The nanobody in this study covers a mostly helical patch on a DUF86 domain-containing protein from Acetobacteraceae. Nonpolar side chains line the middle of the patch, with charged residues and a short loop at its edges. All structures and binding outcomes here are predictions from modeled complexes, not measurements.

Target sequence: MGRRGTRERLEDIRAAAEDALAFAGELDEAAFAVLAETDRRTYRALKNALAEIGEAVKLLPPDLLGRHPGVDWRGWAGLRDLVSHQYFSLELPRLRPAVADELPFLLAAVRAELGDATHEA

Starting nanobody: EVQLVESGGGLVQAGGSLRLSCAASGSDYIFKDARWYRQAPGKQRELVASITTFGTTDYVDSVKGRFTISRDNAENTLYLQMNSLKPEDTAVYYCWDKLSGPSSEEYWGQGTQVTVSS

Predicted complex (target, then binder):
């Protein structure tokens, strides 16, 4: 497990998580539930972002994951398989709270590991 | 203070079904990374089923195809549907949840007995 690989995976997760948060943060529950039918571009972009997070999280070292026990790492790691499910569009309403509520915790952990979690007033 | 309370256990004949429930005592509790464990007499507690924040499920091999973990966001309740029960499923069943956040908070239920007779 290479050190360069870990930083690159963290950067991939940050970018994909920021994209997913932006997409989810603009939609109310009803719009989110029917996204696959009403806005295919955003739907595909969200699926891709979630899949990228899942793939990259699978490659993170266990010690890193253990430093952030408040993140549902197993859930994130499973997203690649979840978004590939034949009926994923029907599962999307269940995902909205998790995407919206859990992304900040993922981002905080990833930013802390990258050393760039800085807040300026 | 949050308490997880299991219910739905009992005595059932082999081949039968039970549905276990786990409810949180707090009104605003939401299950996140939730699991069912079981412990048979003289054995170590073992993971039975888990469901992640995103709904991804996993099961120990001995229950695959027979047990289904689920949750109801509106009722803040975790379930374990147990079908085709076998005597070897006899155990005390515990729910467990781990909350997301800056620090990990883990909660255990007190357990509910499941007894499967021939």

Residues are numbered sequentially along each chain, with no antibody numbering scheme. At the start, the binder's CDR2 places Phe54 among the target's Gly75, Trp76, Leu79, Leu95, Ala98, Val99 and Glu102. In CDR1, binder Lys32 and Asp33 form salt bridges with target Glu102 and Arg74, respectively. CDR3 lies along the target's loop at Pro69 and Gly70 and reaches its Phe105.

## Candidate 1: position 50

Swapping the binder's Ser50 to Gly, in CDR2, improves predicted binding. Serine hydrogen-bonds to the target's Arg74, whereas glycine only grazes it, and binder Asp58 now forms a salt bridge with that arginine. Removing the side chain may let the charges pair in this setting, though the new bridge need not be the cause of the gain. Gly50 is carried forward.

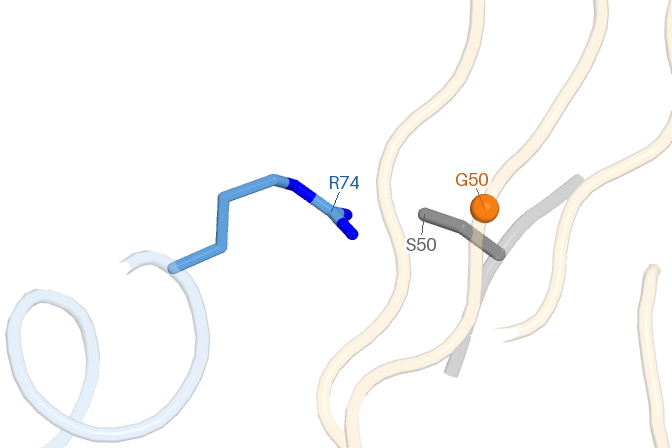
Ser50 to Gly beside target Arg74, with the old side chain in gray, the new residue in orange and the target in blue. In every panel, a dashed line is a polar contact in that particular model; the text goes by what most predictions agree on, which may be fewer bonds.

## Candidate 2: positions 53 and 56

With Thr53 to Ser and Thr56 to Ile, both in the binder's CDR2, predicted binding is essentially unchanged. Serine keeps threonine's hydroxyl and both its backbone and side-chain hydrogen bonds to target Asp72, suggesting that the methyl group is dispensable. Ile56 adds target Gly78 to the existing contact with Leu82, and binder Lys32 gains a salt bridge to target Asp101. These additions bring no clear benefit, and neither swap is kept.

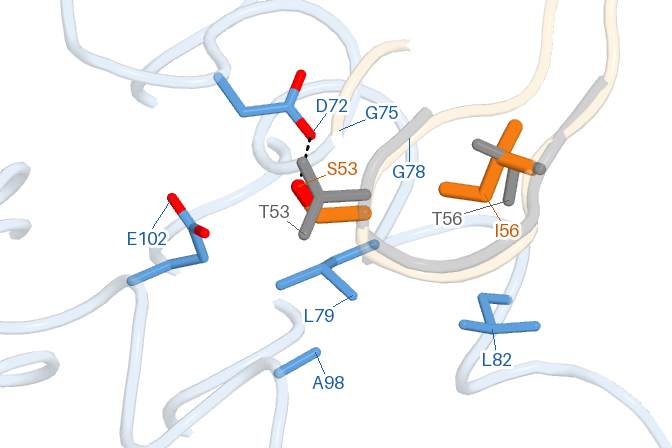
Thr53 to Ser and Thr56 to Ile, with target Asp72, Gly78, Leu82 and Glu102.

## Candidate 3: position 106

Shortening the binder's Glu106 to Asp, in CDR3, reduces predicted binding. The glutamate has no lasting contact with the target, and the variant cannot be placed reliably, so the contacts do not explain the loss. Glu106 stays.

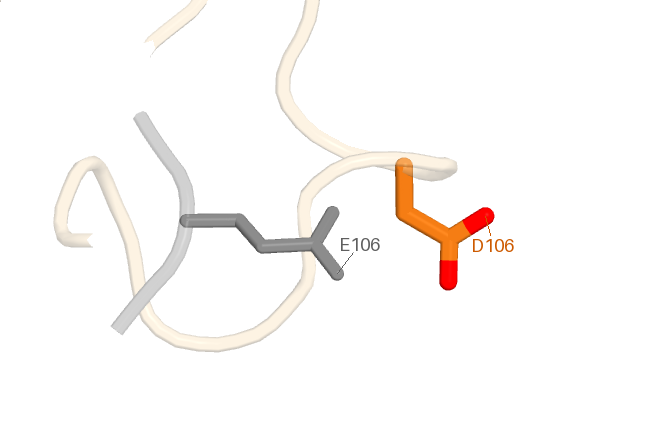
Glu106 to Asp, laid onto the earlier design's pose, with no target residue near enough to draw.

## Candidate 4: positions 101 and 104

Gly101 to Asn and Ser104 to Phe, in the binder's CDR3, together reduce predicted binding. Gly101 makes a backbone-to-backbone hydrogen bond with target Gly70, while asparagine holds no stable contact. Phe104 extends serine's contact with target Pro69 to Gly70. Glycine may allow a backbone shape that the hydrogen bond needs, but the bulky ring could also be responsible. Both swaps are dropped.

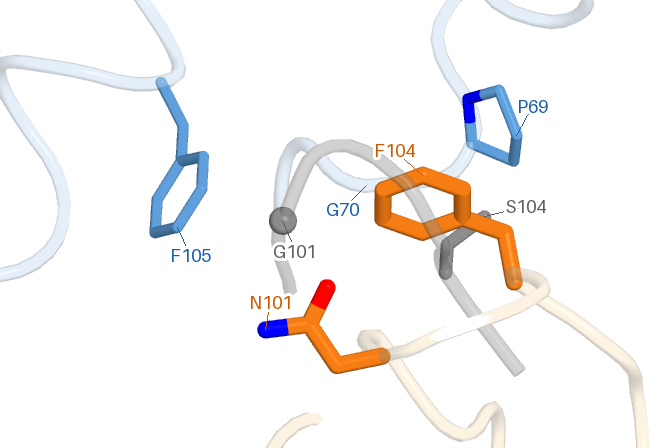
Gly101 to Asn and Ser104 to Phe, with target Pro69, Gly70 and Phe105.

## Candidate 5: positions 50 and 102

Returning the binder's Gly50 to Ser while changing its CDR3 Pro102 to Gly sharply reduces predicted binding. No dependable pose emerges. The first swap undoes the earlier gain near target Arg74. The second removes a ring that rests against target Phe105 and replaces a rigid residue with a flexible one, which plausibly adds to the loss. The best design so far remains candidate 1.

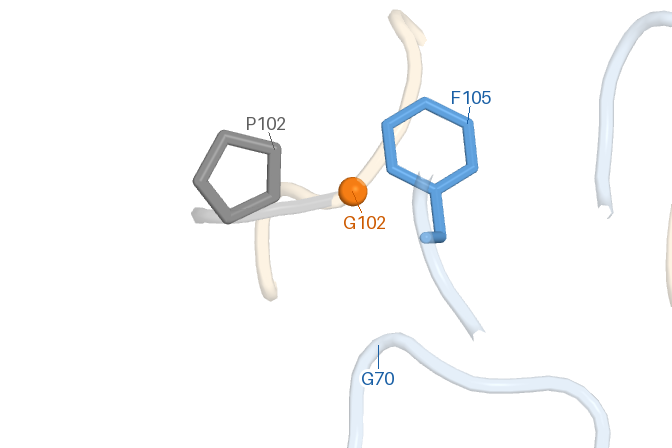
Pro102 to Gly, with target Gly70 and Phe105.

## Candidate 6: positions 33 and 54

The binder's Asp33 to Phe, in CDR1, and Phe54 to Ile, in CDR2, leave predicted binding greatly reduced. Asp33 sits near the like charge of target Asp72 but forms a salt bridge with Arg74, which phenylalanine cannot do. Isoleucine is nonpolar, yet lacks the broad ring that Phe54 lays among target Trp76, Leu79 and Leu95. Either loss could matter, and the variant's pose is too uncertain to tell. Neither swap is retained.

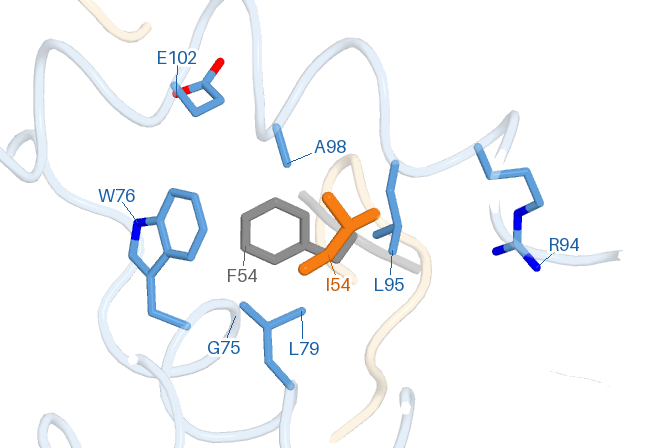
Phe54 to Ile, with target Gly75, Trp76, Leu79, Leu95 and Ala98.

## Candidate 7: positions 53, 56, 98 and 104

Here the binder combines Thr53 to Ser and Thr56 to Ile in CDR2 with Lys98 to Arg and Ser104 to Ala in CDR3. Predicted binding is improved.

Ser53 keeps the hydrogen bonds to target Asp72, Ile56 touches target Gly78 and Leu82, and binder Lys32 again reaches target Asp101. Where Lys98 only leans on target Pro69, arginine hydrogen-bonds to its backbone, a good use of the guanidinium group's several donors. Ala104 keeps serine's contact with that nonpolar proline, while binder Pro102 loses its contact with target Phe105.

Since the CDR2 pair alone made little difference, the gain probably involves the CDR3 swaps, though neither is isolated. All four are carried forward.

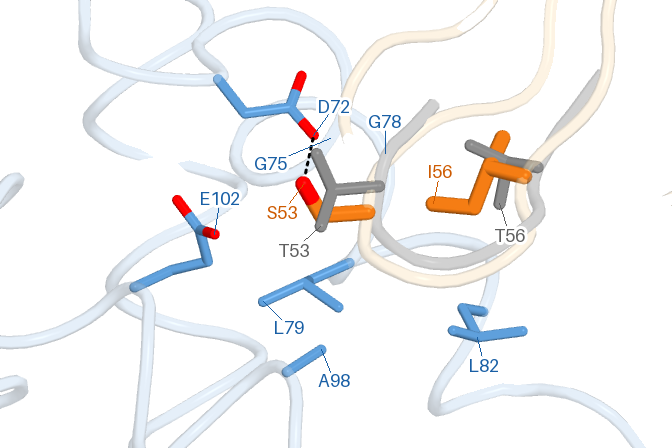
Thr53 to Ser and Thr56 to Ile, with target Asp72, Gly75, Gly78, Leu82 and Glu102.

## Candidate 8: positions 52 and 100

After the binder's Thr52 to Tyr in CDR2 and Ser100 to Trp in CDR3, predicted binding is much reduced. Thr52 fits against target Arg74 and Gly75, while Ser100 hydrogen-bonds to target Glu102 and touches Phe105. The variant has no trustworthy pose, but large rings may crowd sites that small hydroxyl-bearing residues already fill. Both swaps are set aside.

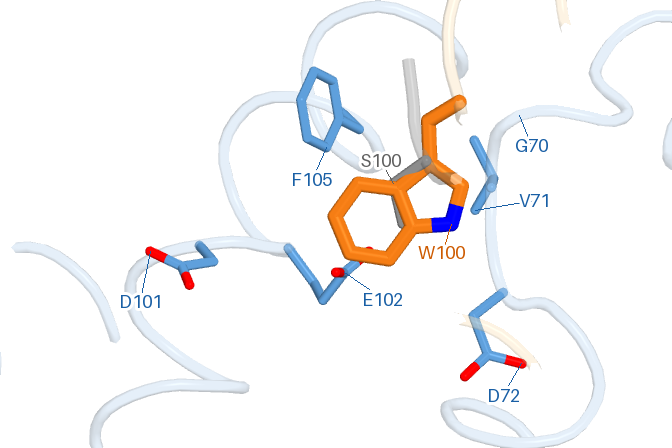
Ser100 to Trp, laid onto the earlier design's pose, with target Gly70, Asp72, Glu102 and Phe105.

## Candidate 9: positions 100 and 104

Changing the binder's Ser100 to Ile and Ala104 to Pro, both in CDR3, strongly reduces predicted binding. Isoleucine lies against target Gly70 and Glu102, giving up serine's hydrogen bond to the glutamate and its contact with Phe105. Pro104 touches target Gly70 as well as Pro69, and binder Pro102 regains target Phe105. The added packing may not repay the loss of a polar partner for the carboxylate, and proline may also constrain the loop. Candidate 7 remains the best design so far.

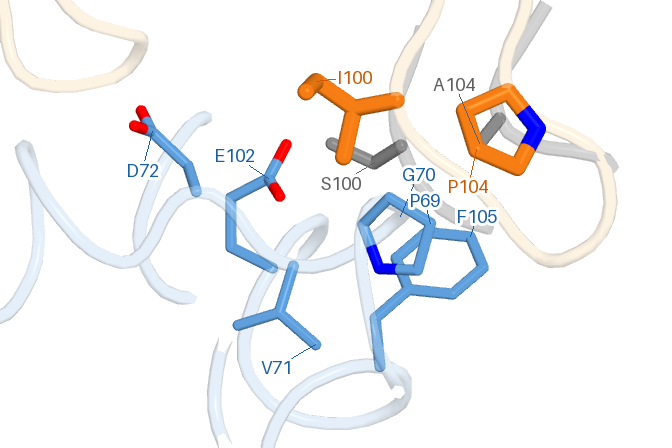
Ser100 to Ile and Ala104 to Pro, with target Pro69, Gly70, Glu102 and Phe105.

## Candidate 10: positions 50 and 99

With the binder's Gly50 to Arg in CDR2 and Leu99 to Gln in CDR3, predicted binding is improved. Arg50 lies against target Arg74, which glycine hardly reaches. Despite their like charges, arginines can stack, especially with an acid such as binder Asp58 nearby. Gln99, like leucine, only brushes target Gly70.

Elsewhere, binder Ile56 trades target Leu82 for Gly75, and binder Asp33 no longer sits close to target Asp72, possibly easing repulsion. The contacts do not single out a cause, and both swaps are kept.

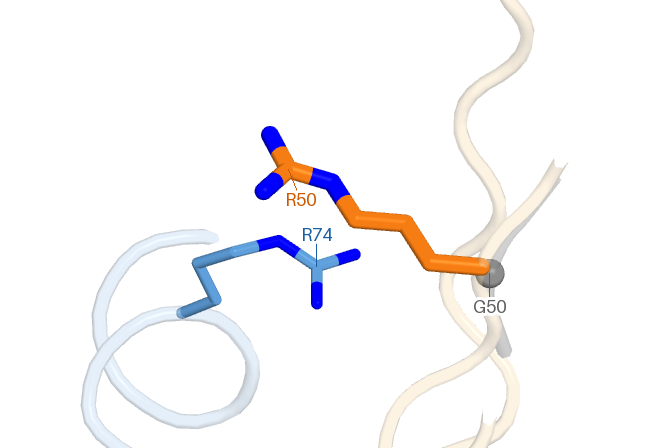
Gly50 to Arg beside target Arg74.

## Candidate 11: positions 56 and 102

Ile56 to Tyr in the binder's CDR2, together with Pro102 to Trp in its CDR3, markedly reduces predicted binding. In the best design so far, Ile56 rests on the target's helix at Gly75 and Gly78, and Pro102 meets target Phe105. The larger rings may not fit these close contacts, although the modeled pose is too doubtful to confirm it. Both swaps are discarded.

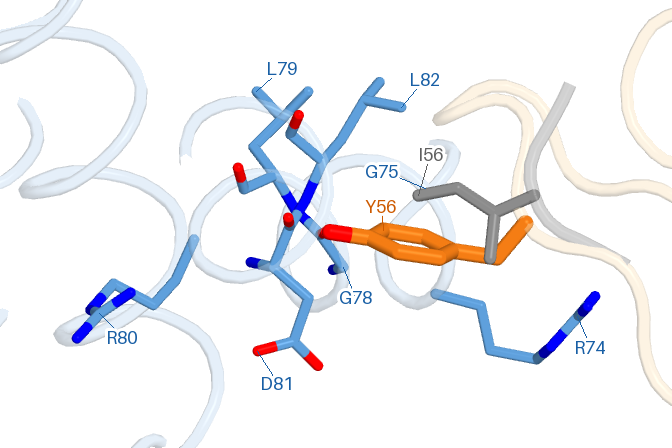
Ile56 to Tyr, laid onto the earlier design's pose, with target Arg74, Gly75, Gly78 and Leu82.

## Candidate 12: position 50

Swapping the binder's Arg50 to Ser leaves predicted binding about the same. A hydrogen bond to target Arg74 replaces the contact between like charges, and binder Asp58 loses its salt bridge to Arg74. The two arrangements appear roughly equivalent, so neither Arg50 nor that bridge looks essential. This also cautions against crediting arginine alone for candidate 10, and suggests that serine's cost at the start depends on the surrounding residues. Arg50 stays.

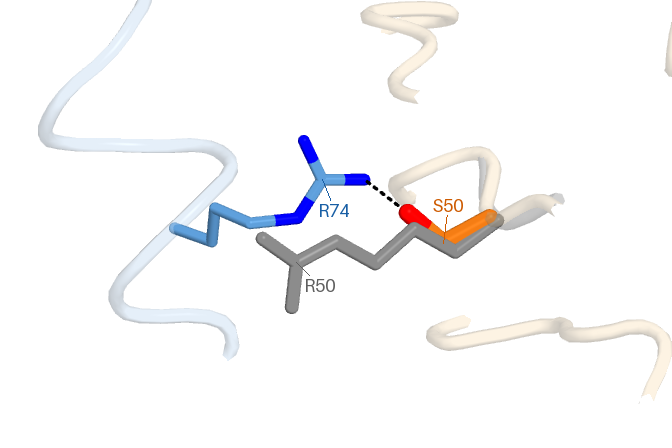
Arg50 to Ser beside target Arg74.

## Candidate 13: positions 54 and 104

When the binder's Phe54 goes to Asn and Ala104 to Gly, predicted binding is heavily reduced. The variant finds no convincing pose. A small polar amide seems a poor substitute for a ring among target Trp76, Leu79, Leu95 and Val99. Glycine also removes the methyl group beside target Pro69 and may loosen CDR3. Neither swap is adopted.

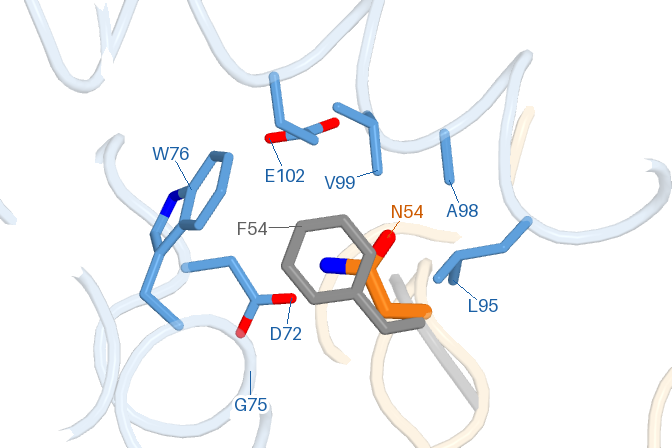
Phe54 to Asn, laid onto the earlier design's pose, with target Trp76, Leu95, Ala98 and Val99.

## Candidate 14: position 98

On its own, the binder's Arg98 to Tyr greatly reduces predicted binding. Arginine both touches target Pro69 and hydrogen-bonds to its backbone. The tyrosine variant's placement is uncertain, but a rigid ring probably cannot follow the path of a long, flexible, positive side chain such as arginine or the original lysine. Arg98 is retained.

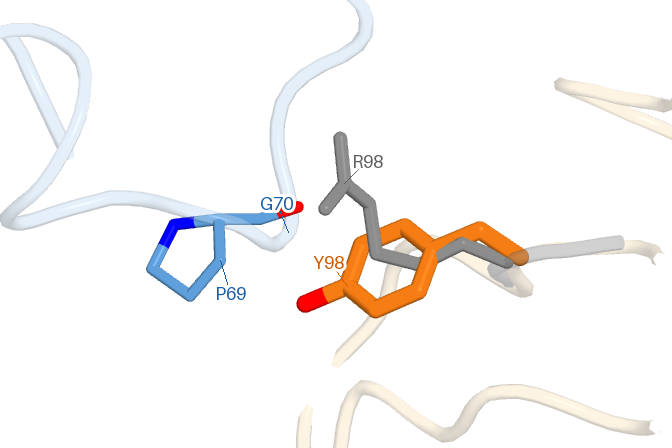
Arg98 to Tyr, with target Pro69 and Gly70.

## Candidate 15: positions 52 and 54

Two swaps in the binder's CDR2, Thr52 to Asp and Phe54 to Leu, leave predicted binding severely reduced. No reliable pose is found. Aspartate might seem suited to target Arg74, but threonine also lies against Gly75, where a charge could be costly to bury. Leucine keeps Phe54's nonpolar character without its flat ring. The effects cannot be separated, and both swaps are dropped.

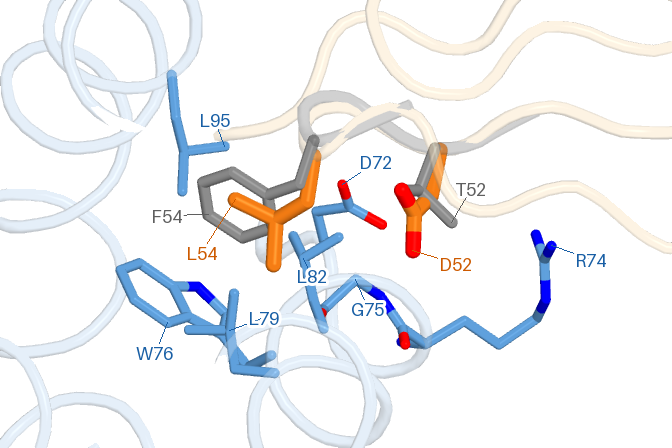
Thr52 to Asp and Phe54 to Leu, laid onto the earlier design's pose, with target Arg74, Gly75, Trp76, Leu79 and Leu95.

## Candidate 16: positions 33, 54, 100 and 101

The binder takes Asp33 to Glu, Phe54 to Tyr, Ser100 to Gly and Gly101 to Lys, and predicted binding is sharply reduced. Asp33 has no persistent target contact by this stage. Tyrosine would bring a hydroxyl into Phe54's largely nonpolar site, Gly100 lacks serine's donor for target Glu102, and Lys101 may disturb the backbone bond to target Gly70. With an uncertain pose, no one swap can be blamed, and none is kept.

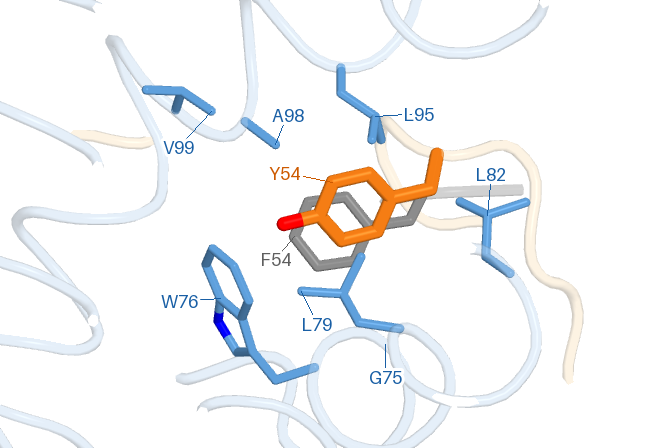
Phe54 to Tyr, with target Trp76, Leu79, Leu95, Ala98 and Val99.

## The resulting design

Candidate 10 is the best overall, with a confidently modeled interface and predicted binding far improved over the start. It carries Ser50 to Arg, Thr53 to Ser, Thr56 to Ile, Lys98 to Arg, Leu99 to Gln and Ser104 to Ala.

Final nanobody: EVQLVESGGGLVQAGGSLRLSCAASGSDYIFKDARWYRQAPGKQRELVARITSFGITDYVDSVKGRFTISRDNAENTLYLQMNSLKPEDTAVYYCWDRQSGPSAEEYWGQGTQVTVSS

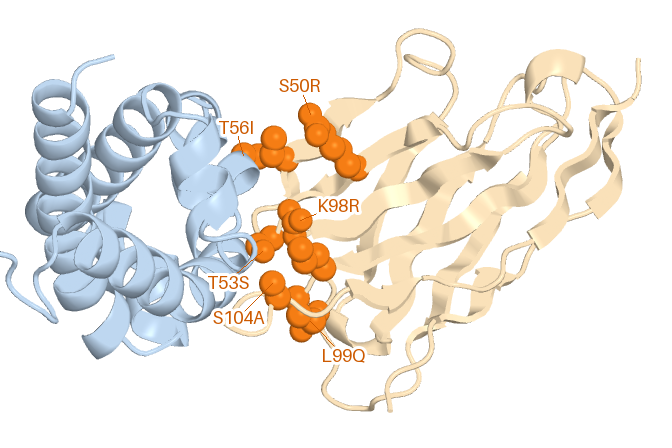
The whole final complex, with the target in pale blue, the binder in pale orange and the side chains that differ from the start as orange spheres.

The predictions favor keeping the binder's Phe54 in the nonpolar site around target Trp76, Leu79 and Leu95. Every replacement fares much worse, though always alongside other swaps. Around it, they favor compact Thr52 against target Arg74 and Gly75, serine or threonine at 53 for target Asp72, and isoleucine or threonine at 56 along the helix. Binder Lys32 supplies a positive charge for target Asp101 and Glu102. Position 50, facing target Arg74, accepts arginine or serine in the final setting.

In CDR3, the predictions favor Arg98 for the backbone of target Pro69, the hydroxyl of Ser100 for target Glu102, and Gly101 for the backbone of target Gly70. They also favor Pro102 against target Phe105, a small Ala104 beside target Pro69, and leaving Glu106 in place. They argue against tyrosine at 98 and, less directly, against large rings at 52, 56, 100, 102 and 104 or trading CDR3's hydrogen bonds for extra packing.